The target is a bacterial protein containing a DUF4160 domain, and the sequence used here may represent only one domain of it. The site consists of several strands and their adjoining loops, with a mix of aromatic, aliphatic and charged side chains. The binder is a 121-residue nanobody, numbered sequentially along its chain rather than by an antibody scheme.

Target sequence: MLILHRIDSLPNVVIIIEPSSENLTMPRVAFFFGISIYMYMDDHGIPHCHAMYGDFAGSFSLEDGEPLAGEMPPAQAKKIKIFILNNQVELLEKWHELSD

Starting nanobody: QVQLVESGGGSVQAGGSLRLSCAASGVTGYIDQMGWFRQAPGKQREFVAAIDGSGVTTYYADSVKGRFTITRDNAKNTMYLQMDSLKPEDTAVYYCNAIILDSRGRPSKYWGQGTQVTVSS

A model of the two together, with the target as the first chain:
């Protein structure tokens, strides 16, 4: 069962942040405006997520929502930053669960 | 080898309807999501609609919500986009897209060849 935490007022946002599941790690943690957000097990470095939109992919800091690597059009990057900052506590919790 | 094949594009007058299809073949992983992007001349490819691998949860761009309906035929690995109340601004090449997870959960993105939709005034 997916548990959705409604901490974002953006339209068309579906946030799929679930507690640990004994059967499956779900790598897609959010989807909004055509942007898919993924977090991987055993990732390293500063807390970050991976965003995909169309042909673009990039990584973003969970600490300030700024891009770290890759490419993302400015409009989508702005939406990603807003998403990260609005959901920071939950995303950082997920990062530590996946990295630990 | 994963292949996505679109069909159903064409020309229609404003207010008309079209139905796009996207058939997936060669899939060995888990389809996490299928969807549609579109690209008008001189513009960036933009999100239109998506459906989760379960076939239950759907997502729409604001510009198409209420007019477009995405569905999936579980038996055929085929996704459909019903486009009603079409407007000239819907004119674009429509691309089917899939995000497929490998056995380790790593996503890869796949695209169809595109199908032209033209809506005249």
């Amino acid at each position: 069962m997916l548990i959705l935490h409604r901490i974002d007022s953006l339209p068309n946002v579906v946030i799929i942040i679930e507690p640990s599941s004994e059967n499956l790690t779900m790598p897609r943690v959010a989807f909004f405006f055509g942007i898919s957000i993924y977090m991987y097990m055993d990732d390293h470095g500063i807390p970050h997520c991976h965003a995909m939109y169309g042909d673009f992919a990039g990584s973003f800091s969970l600490e300030d929502g700024e891009p770290l690597a890759g490419e993302m059009p400015p409009a989508q990057a702005k939406k990603i930053k807003i998403f990260i900052l609005n959901n920071q506590v939950e995303l950082l919790e997920k990062w530590h669960e996946l990295s630990d | 080898q994963v292949q996505l094949v679109e069909s159903g594009g064409g020309s229609v007058q404003a207010g008309g309807s079209l139905r796009l299809s996207c058939a997936a073949s060669g899939v060995t992983g888990y389809i996490d999501q299928m969807g549609w992007f579109r690209q008008a001349p001189g513009k960036q490819r933009e999100f239109v609609a998506a459906i989760d691998g379960s076939g239950v949860t759907t997502y729409y761009a604001d510009s198409v919500k209420g007019r477009f309906t995405i569905t999936r035929d579980n038996a055929k690995n085929t996704m459909y986009l019903q486009m009603d109340s079409l407007k000239p601004e819907d004119t674009a090449v429509y691309y089917c897209n899939a995000i497929i997870l490998d056995s380790r959960g790593r996503p890869s993105k796949y695209w169809g060849q595109g199908t032209q939709v033209t809506v005249s005034s």

All structures and changes in binding described here are computed, and none has been checked by experiment.

In the starting model, Asp32 of the nanobody's CDR1 pairs with target Arg28, while Gln33, Ala50 and Tyr59 gather around target Phe31. CDR3 lies against target Pro27, Tyr38, Tyr40, Met52 and Gly54. The framework also takes part, meeting target residues that include Tyr53, Gly54 and Asp55.

Step 1 combines D32V in CDR1 with P107L in CDR3, and predicted affinity is lower than for the starting design. Asp32 had formed a salt bridge with target Arg28 and a hydrogen bond with Tyr38, neither of which a valine side chain can make. Pro107 had rested against target Tyr38, Tyr40 and Met52. The variant cannot be placed reliably on the target, and the loss cannot be assigned to either swap.

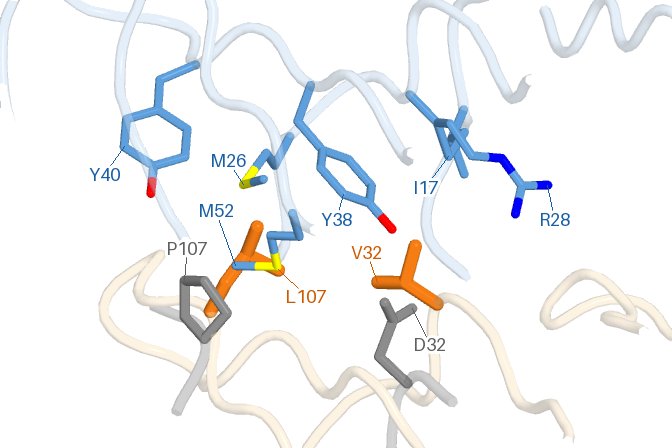
P107L and D32V near target Arg28, Tyr38, Tyr40 and Met52, with old side chains in gray, new ones in orange and target residues in blue. Each close-up shows one of several predicted models, with close polar atoms joined by dashes; the text follows the consensus of the predictions, so the two can differ.

Step 2, Y59S in CDR2, is predicted to improve binding. The tyrosine lay against target Val14 and Phe31. Serine gives up Val14 but keeps Phe31 and hydrogen-bonds to the backbone of target Phe33. Elsewhere, binder Gln33 gains a hydrogen bond to target Ser36, and binder Phe47 leaves Phe31. A small polar residue probably lets this part of the nanobody settle against the target backbone. The variant becomes the running best.

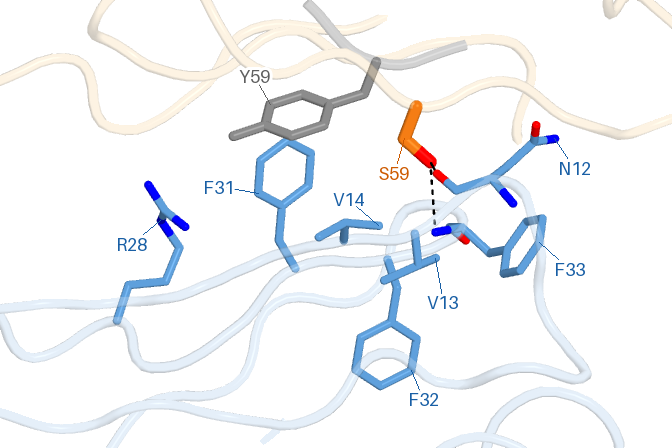
Y59S with target Val14, Phe31 and Phe33.

In step 3, the CDR2 swap D52G makes the nanobody much less likely to bind, by the model. Asp52 had leaned on target Phe31, and with glycine no dependable binding mode emerges. That contact seems too modest to explain so large a loss, and glycine may also loosen the loop.

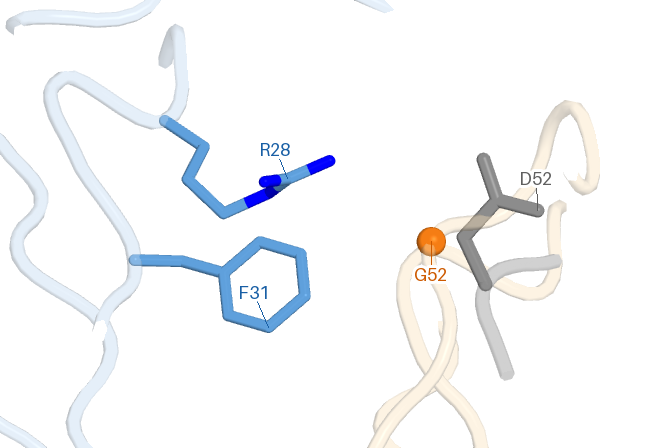
D52G with target Arg28 and Phe31.

Step 4 pairs I51L in CDR2 with I99Q in CDR3, which together are expected to hurt binding badly. Ile51 had only grazed target Phe31, and Ile99 had been at the edge of contact with target Ser36 and Tyr38. The variant has no trustworthy placement. Such slight contacts do not explain the result, though either isoleucine might support the shape of its loop.

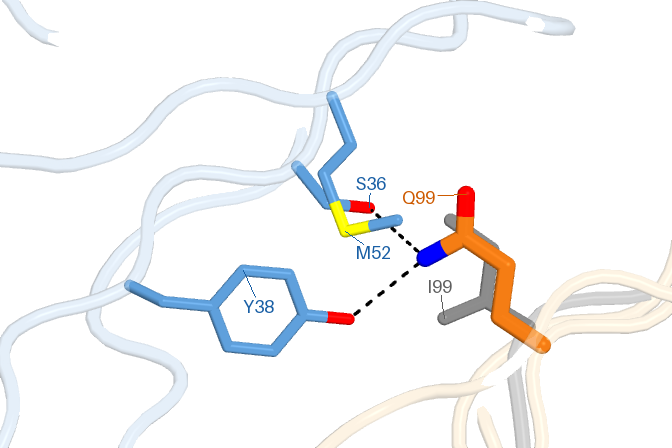
I99Q with target Ser36, Tyr38 and Met52.

With K109R in CDR3, step 5 gives higher predicted affinity. Lysine packed against target Met52 and Gly54 and hydrogen-bonded to the backbone of Gly54 and Phe56. Arginine keeps those bonds and the Met52 contact, and trades packing on Gly54 for packing and a backbone hydrogen bond at Asp55. Its broad guanidinium group appears well suited to this run of backbone carbonyls. The running best now carries Y59S and K109R.

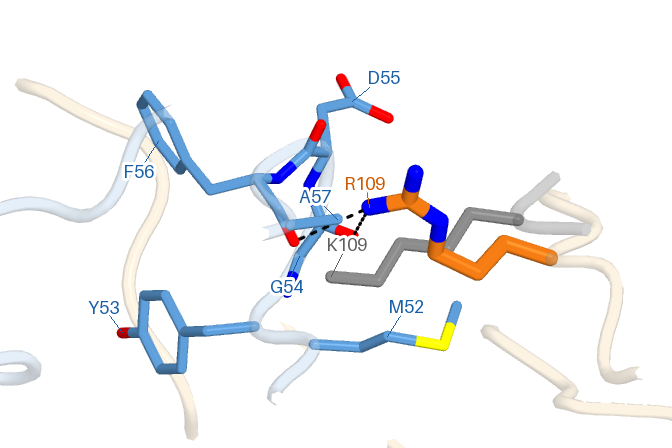
K109R with target Met52, Gly54, Asp55 and Phe56.

Step 6 introduces G29Y in CDR1 and the reversion S59Y, and the pair is predicted to impair binding severely. Position 29 makes no lasting contact with either side chain. Tyr59 regains target Val14 but forfeits the backbone bond to Phe33. The nanobody shifts, and although its Asp52 gains a salt bridge with target Arg28, its Gln33 loses target Ser36. The outcome agrees with step 2, but G29Y may contribute.

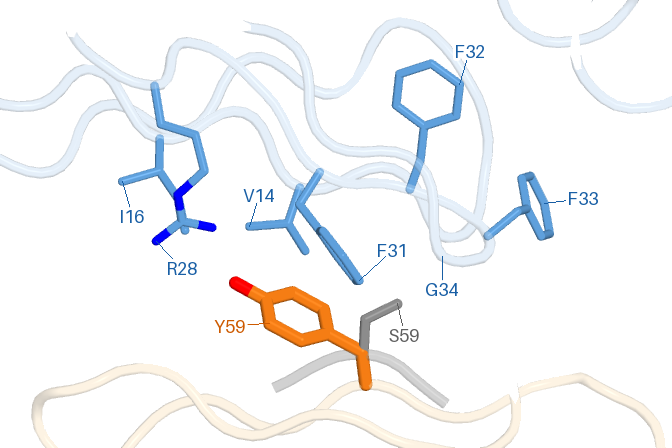
S59Y with target Val14, Arg28, Phe31 and Phe33.

In step 7, S59Y comes with R109I, and predicted affinity is far lower. Tyr59 again loses the bond to target Phe33, this time finding one to Arg28. Isoleucine still touches target Met52 but cannot replace arginine's hydrogen bonds to the backbone from Gly54 to Phe56. The nanobody moves on the target, plausibly because both positions have lost their hold on its backbone.

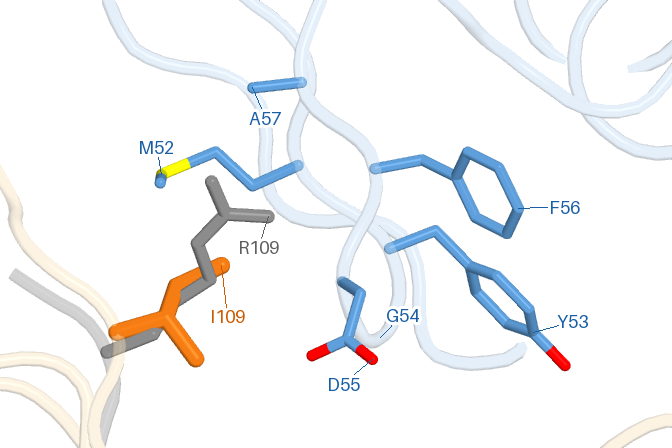
R109I with target Met52, Gly54, Asp55 and Phe56.

Step 8 makes the single swap D32L, which is expected to hurt binding greatly. Leucine is similar to aspartate in shape but offers neither a charge for target Arg28 nor a hydrogen-bond partner for Tyr38. The model finds no convincing complex, suggesting that these polar contacts help to anchor CDR1.

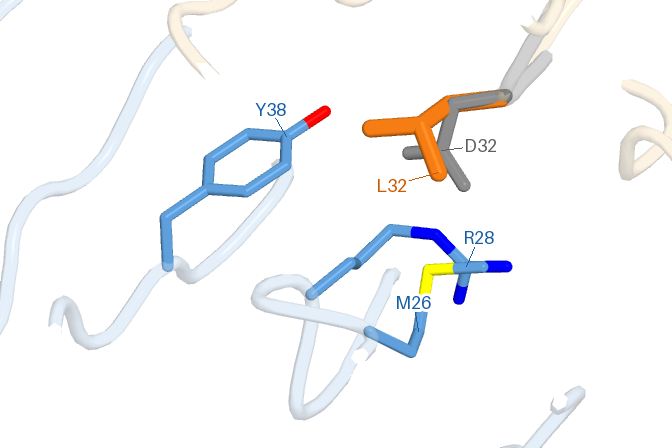
D32L laid onto the earlier design's pose, with target Met26, Arg28 and Tyr38.

Step 9 joins Q33E in CDR1 to G105L in CDR3, and the design is more likely to bind, by the model. Glutamate keeps glutamine's hydrogen bond to target Ser36 and brings negative charge near Arg28. Leucine packs against target Pro27, which glycine had hardly reached. Binder Ile99 now meets target Met52, while Arg109 moves from Met52 and Asp55 to lie against Gly54. Either swap could account for the gain, and both enter the running best.

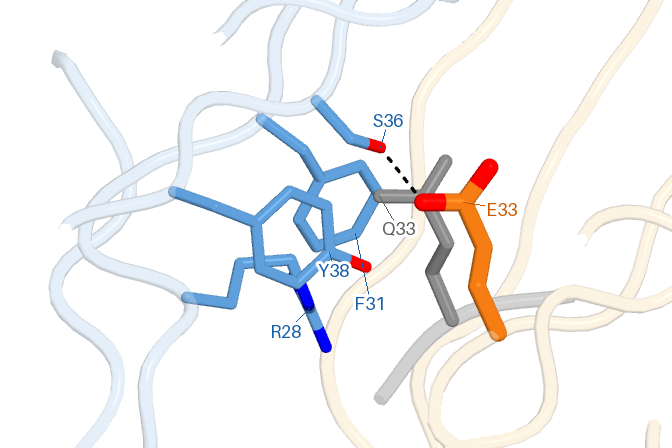
Q33E with target Arg28, Phe31, Ser36 and Tyr38.

Step 10, D32W, is predicted to impair binding heavily. In the running best, Asp32 holds target Arg28 through packing, a salt bridge and a backbone hydrogen bond, and it also bonds to Tyr38. The bulky, neutral indole leaves the nanobody without a reliable pose. As with leucine, hydrophobic surface seems a poor substitute for the carboxylate.

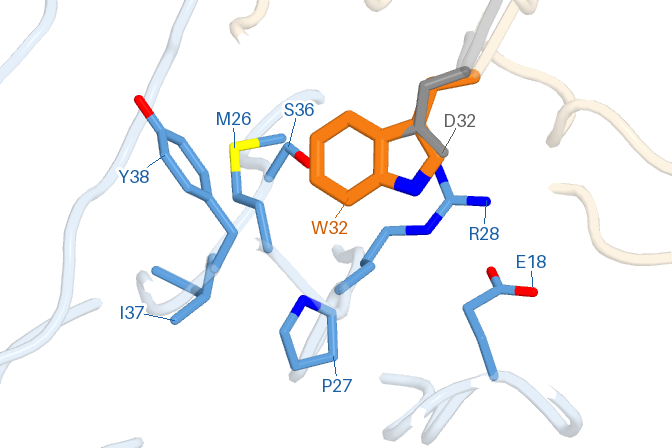
D32W with target Met26, Pro27, Arg28 and Tyr38.

In step 11, R109I on its own lowers predicted affinity. Isoleucine packs against target Met52 but gives up the packing and backbone hydrogen bond at Gly54. Binder Ile99 loses Met52, and new contacts between framework Lys65 and target Asn12 do not make up the difference. This target loop appears to favor a long hydrogen-bond donor over a nonpolar side chain.

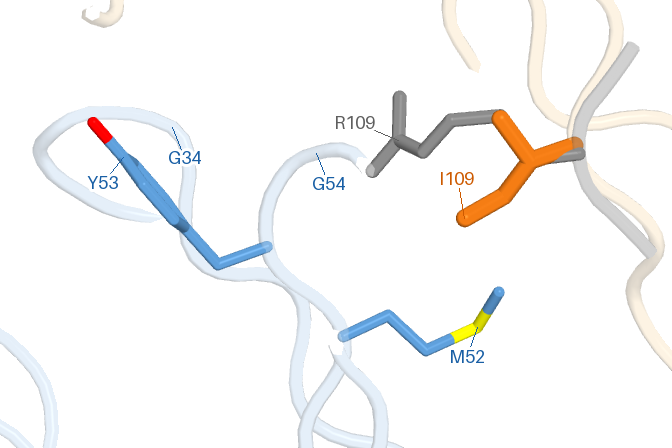
R109I with target Met52, Tyr53 and Gly54.

Step 12 makes the conservative swap D32N, and binding is much less likely, by the model. Asparagine preserves the hydrogen bond to target Tyr38 and the backbone bond with Arg28, but loses the salt bridge and packing there. Binder Tyr30, Ile99 and Leu101 also let go of target Met26, Met52 and Pro27, respectively. Because size barely changes, this points to negative charge as the key property at position 32.

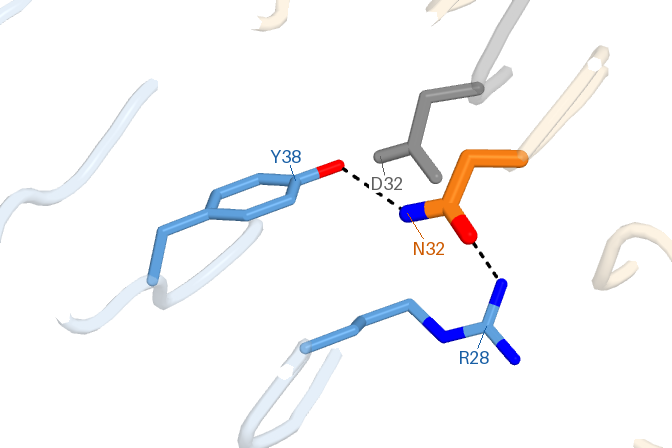
D32N with target Arg28 and Tyr38.

After S108T in CDR3, step 13 leaves predicted affinity essentially unchanged. Serine only brushed target Met52, and threonine has no persistent contact, so the added methyl group seems to have nothing to engage. The running best keeps its serine.

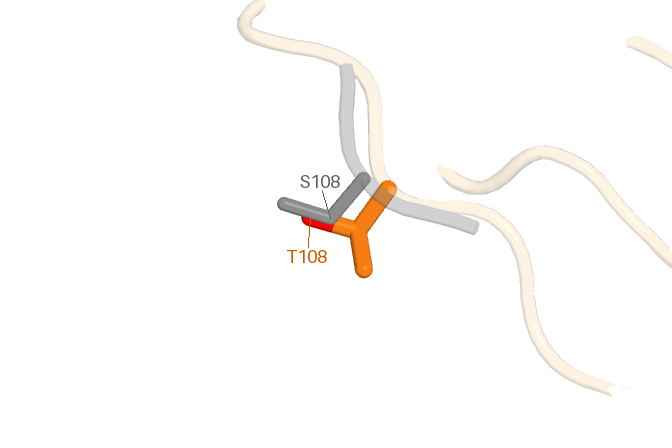
S108T, with no target residue close enough to be drawn.

Step 14 combines P107Y and R109T, both in CDR3, and is expected to hurt binding substantially. Tyrosine keeps target Tyr38 and reaches Asn23 and Met26, but abandons Tyr40 and Met52. The short threonine loses the backbone bond to target Gly54. As the nanobody shifts, its Leu101 and Leu105 leave target Pro27 and its Tyr30 leaves Met26. The loop may depend on proline's compact rigidity, although the two swaps cannot be separated.

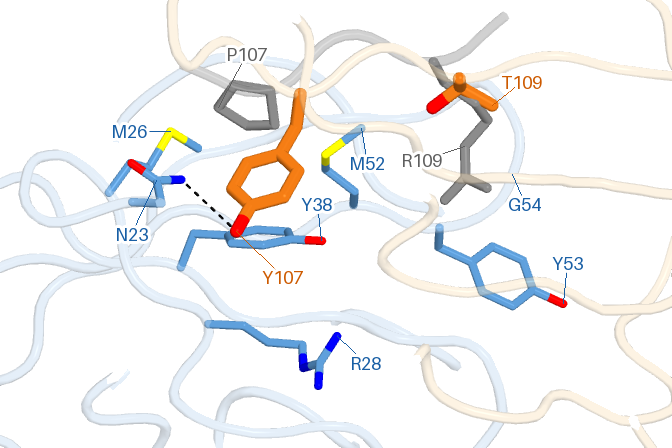
P107Y and R109T with target Asn23, Met26, Tyr38, Met52 and Gly54.

For step 15, A50V and S59P in CDR2, predicted affinity is much lower. Valine packs on target Phe31 more fully than alanine did, while binder Asp52 and Thr57 lose that ring. Proline also touches Phe31 but makes no hydrogen bond to the Phe33 backbone. Loss of that bond is a plausible cause, as is crowding by valine.

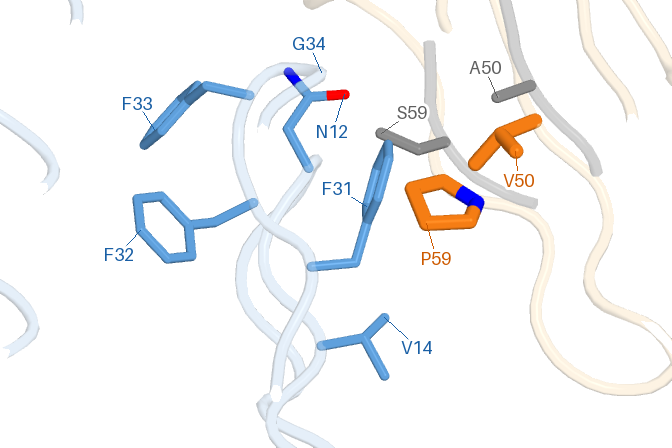
S59P and A50V with target Val14, Phe31 and Phe33.

Step 16 brings I51Q and T58Y into CDR2 and is predicted to improve binding. Neither original residue made steady contact, and the replacements only skim the target, Gln51 at Phe31 and Tyr58 at Val14 and Phe31. Binder Glu33 and Ala50 take over packing on Phe31 from Asp52 and Thr57. The new side chains' own contacts do not explain the gain, which may come from a subtle reseating of the loop. Both swaps join the running best.

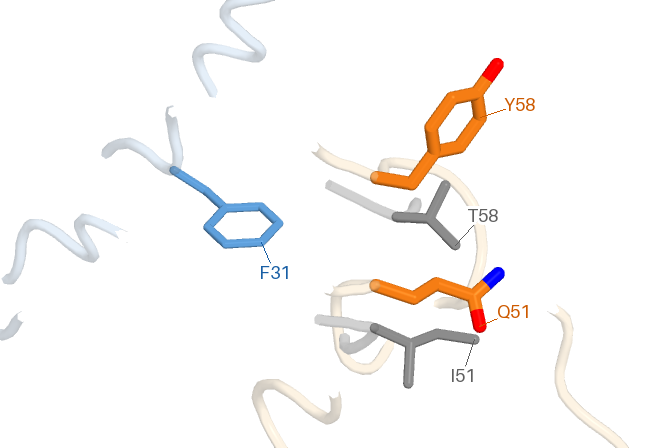
T58Y and I51Q with target Phe31.

Step 17, R109N, is expected to hurt binding. Asparagine still hydrogen-bonds to the backbone of target Gly54 but no longer packs against it. Binder Ile99 loses target Met52, and Asp32 loses its backbone bond with target Arg28, although binder Asp52 gains a salt bridge there. A hydrogen bond alone seems insufficient at position 109, so arginine's length or charge probably matters too.

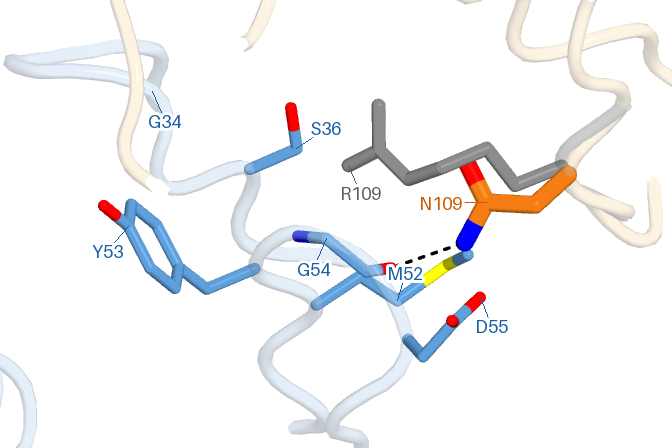
R109N with target Met52, Gly54 and Asp55.

The best design overall is that of step 16, carrying Q33E, I51Q, T58Y, Y59S, G105L and K109R. Its predicted affinity is far higher than that of the starting nanobody, and its interface is modelled with confidence.

Final nanobody: QVQLVESGGGSVQAGGSLRLSCAASGVTGYIDEMGWFRQAPGKQREFVAAQDGSGVTYSYADSVKGRFTITRDNAKNTMYLQMDSLKPEDTAVYYCNAIILDSRLRPSRYWGQGTQVTVSS

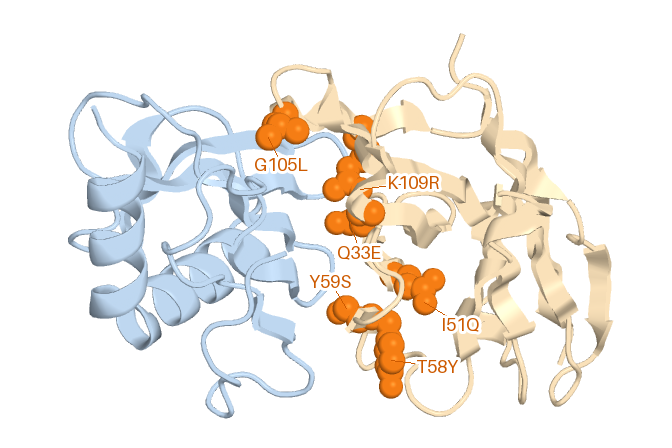
The final complex, with the target in pale blue, the binder in pale orange and side chains that differ from the start as orange spheres.

The predictions favor, above all, negative charge facing target Arg28. Binder Asp32 supplies it while bonding to target Tyr38, and in the final model Glu33 also pairs with Arg28 while bonding to Ser36. They favor a small polar residue, serine, at binder position 59, beside target Phe31 and the Phe33 backbone, and a long, positively charged donor, arginine, at position 109 against target Gly54.

Nonpolar CDR3 residues fill out the modelled interface, with Ile99 on target Met52, Leu101 and Leu105 on Pro27, and Pro107 on Tyr38, Tyr40 and Met52. Framework Phe37, Arg45, Phe47 and Trp111 cover the target from Tyr53 to Asp55, though none was varied. The model argues against neutral residues at binder position 32, glycine at 52, tyrosine at 59, and short or nonpolar side chains at 109. Proline at 59 and replacements of Ile99 or Pro107 also call for caution, although they were tried only alongside other swaps.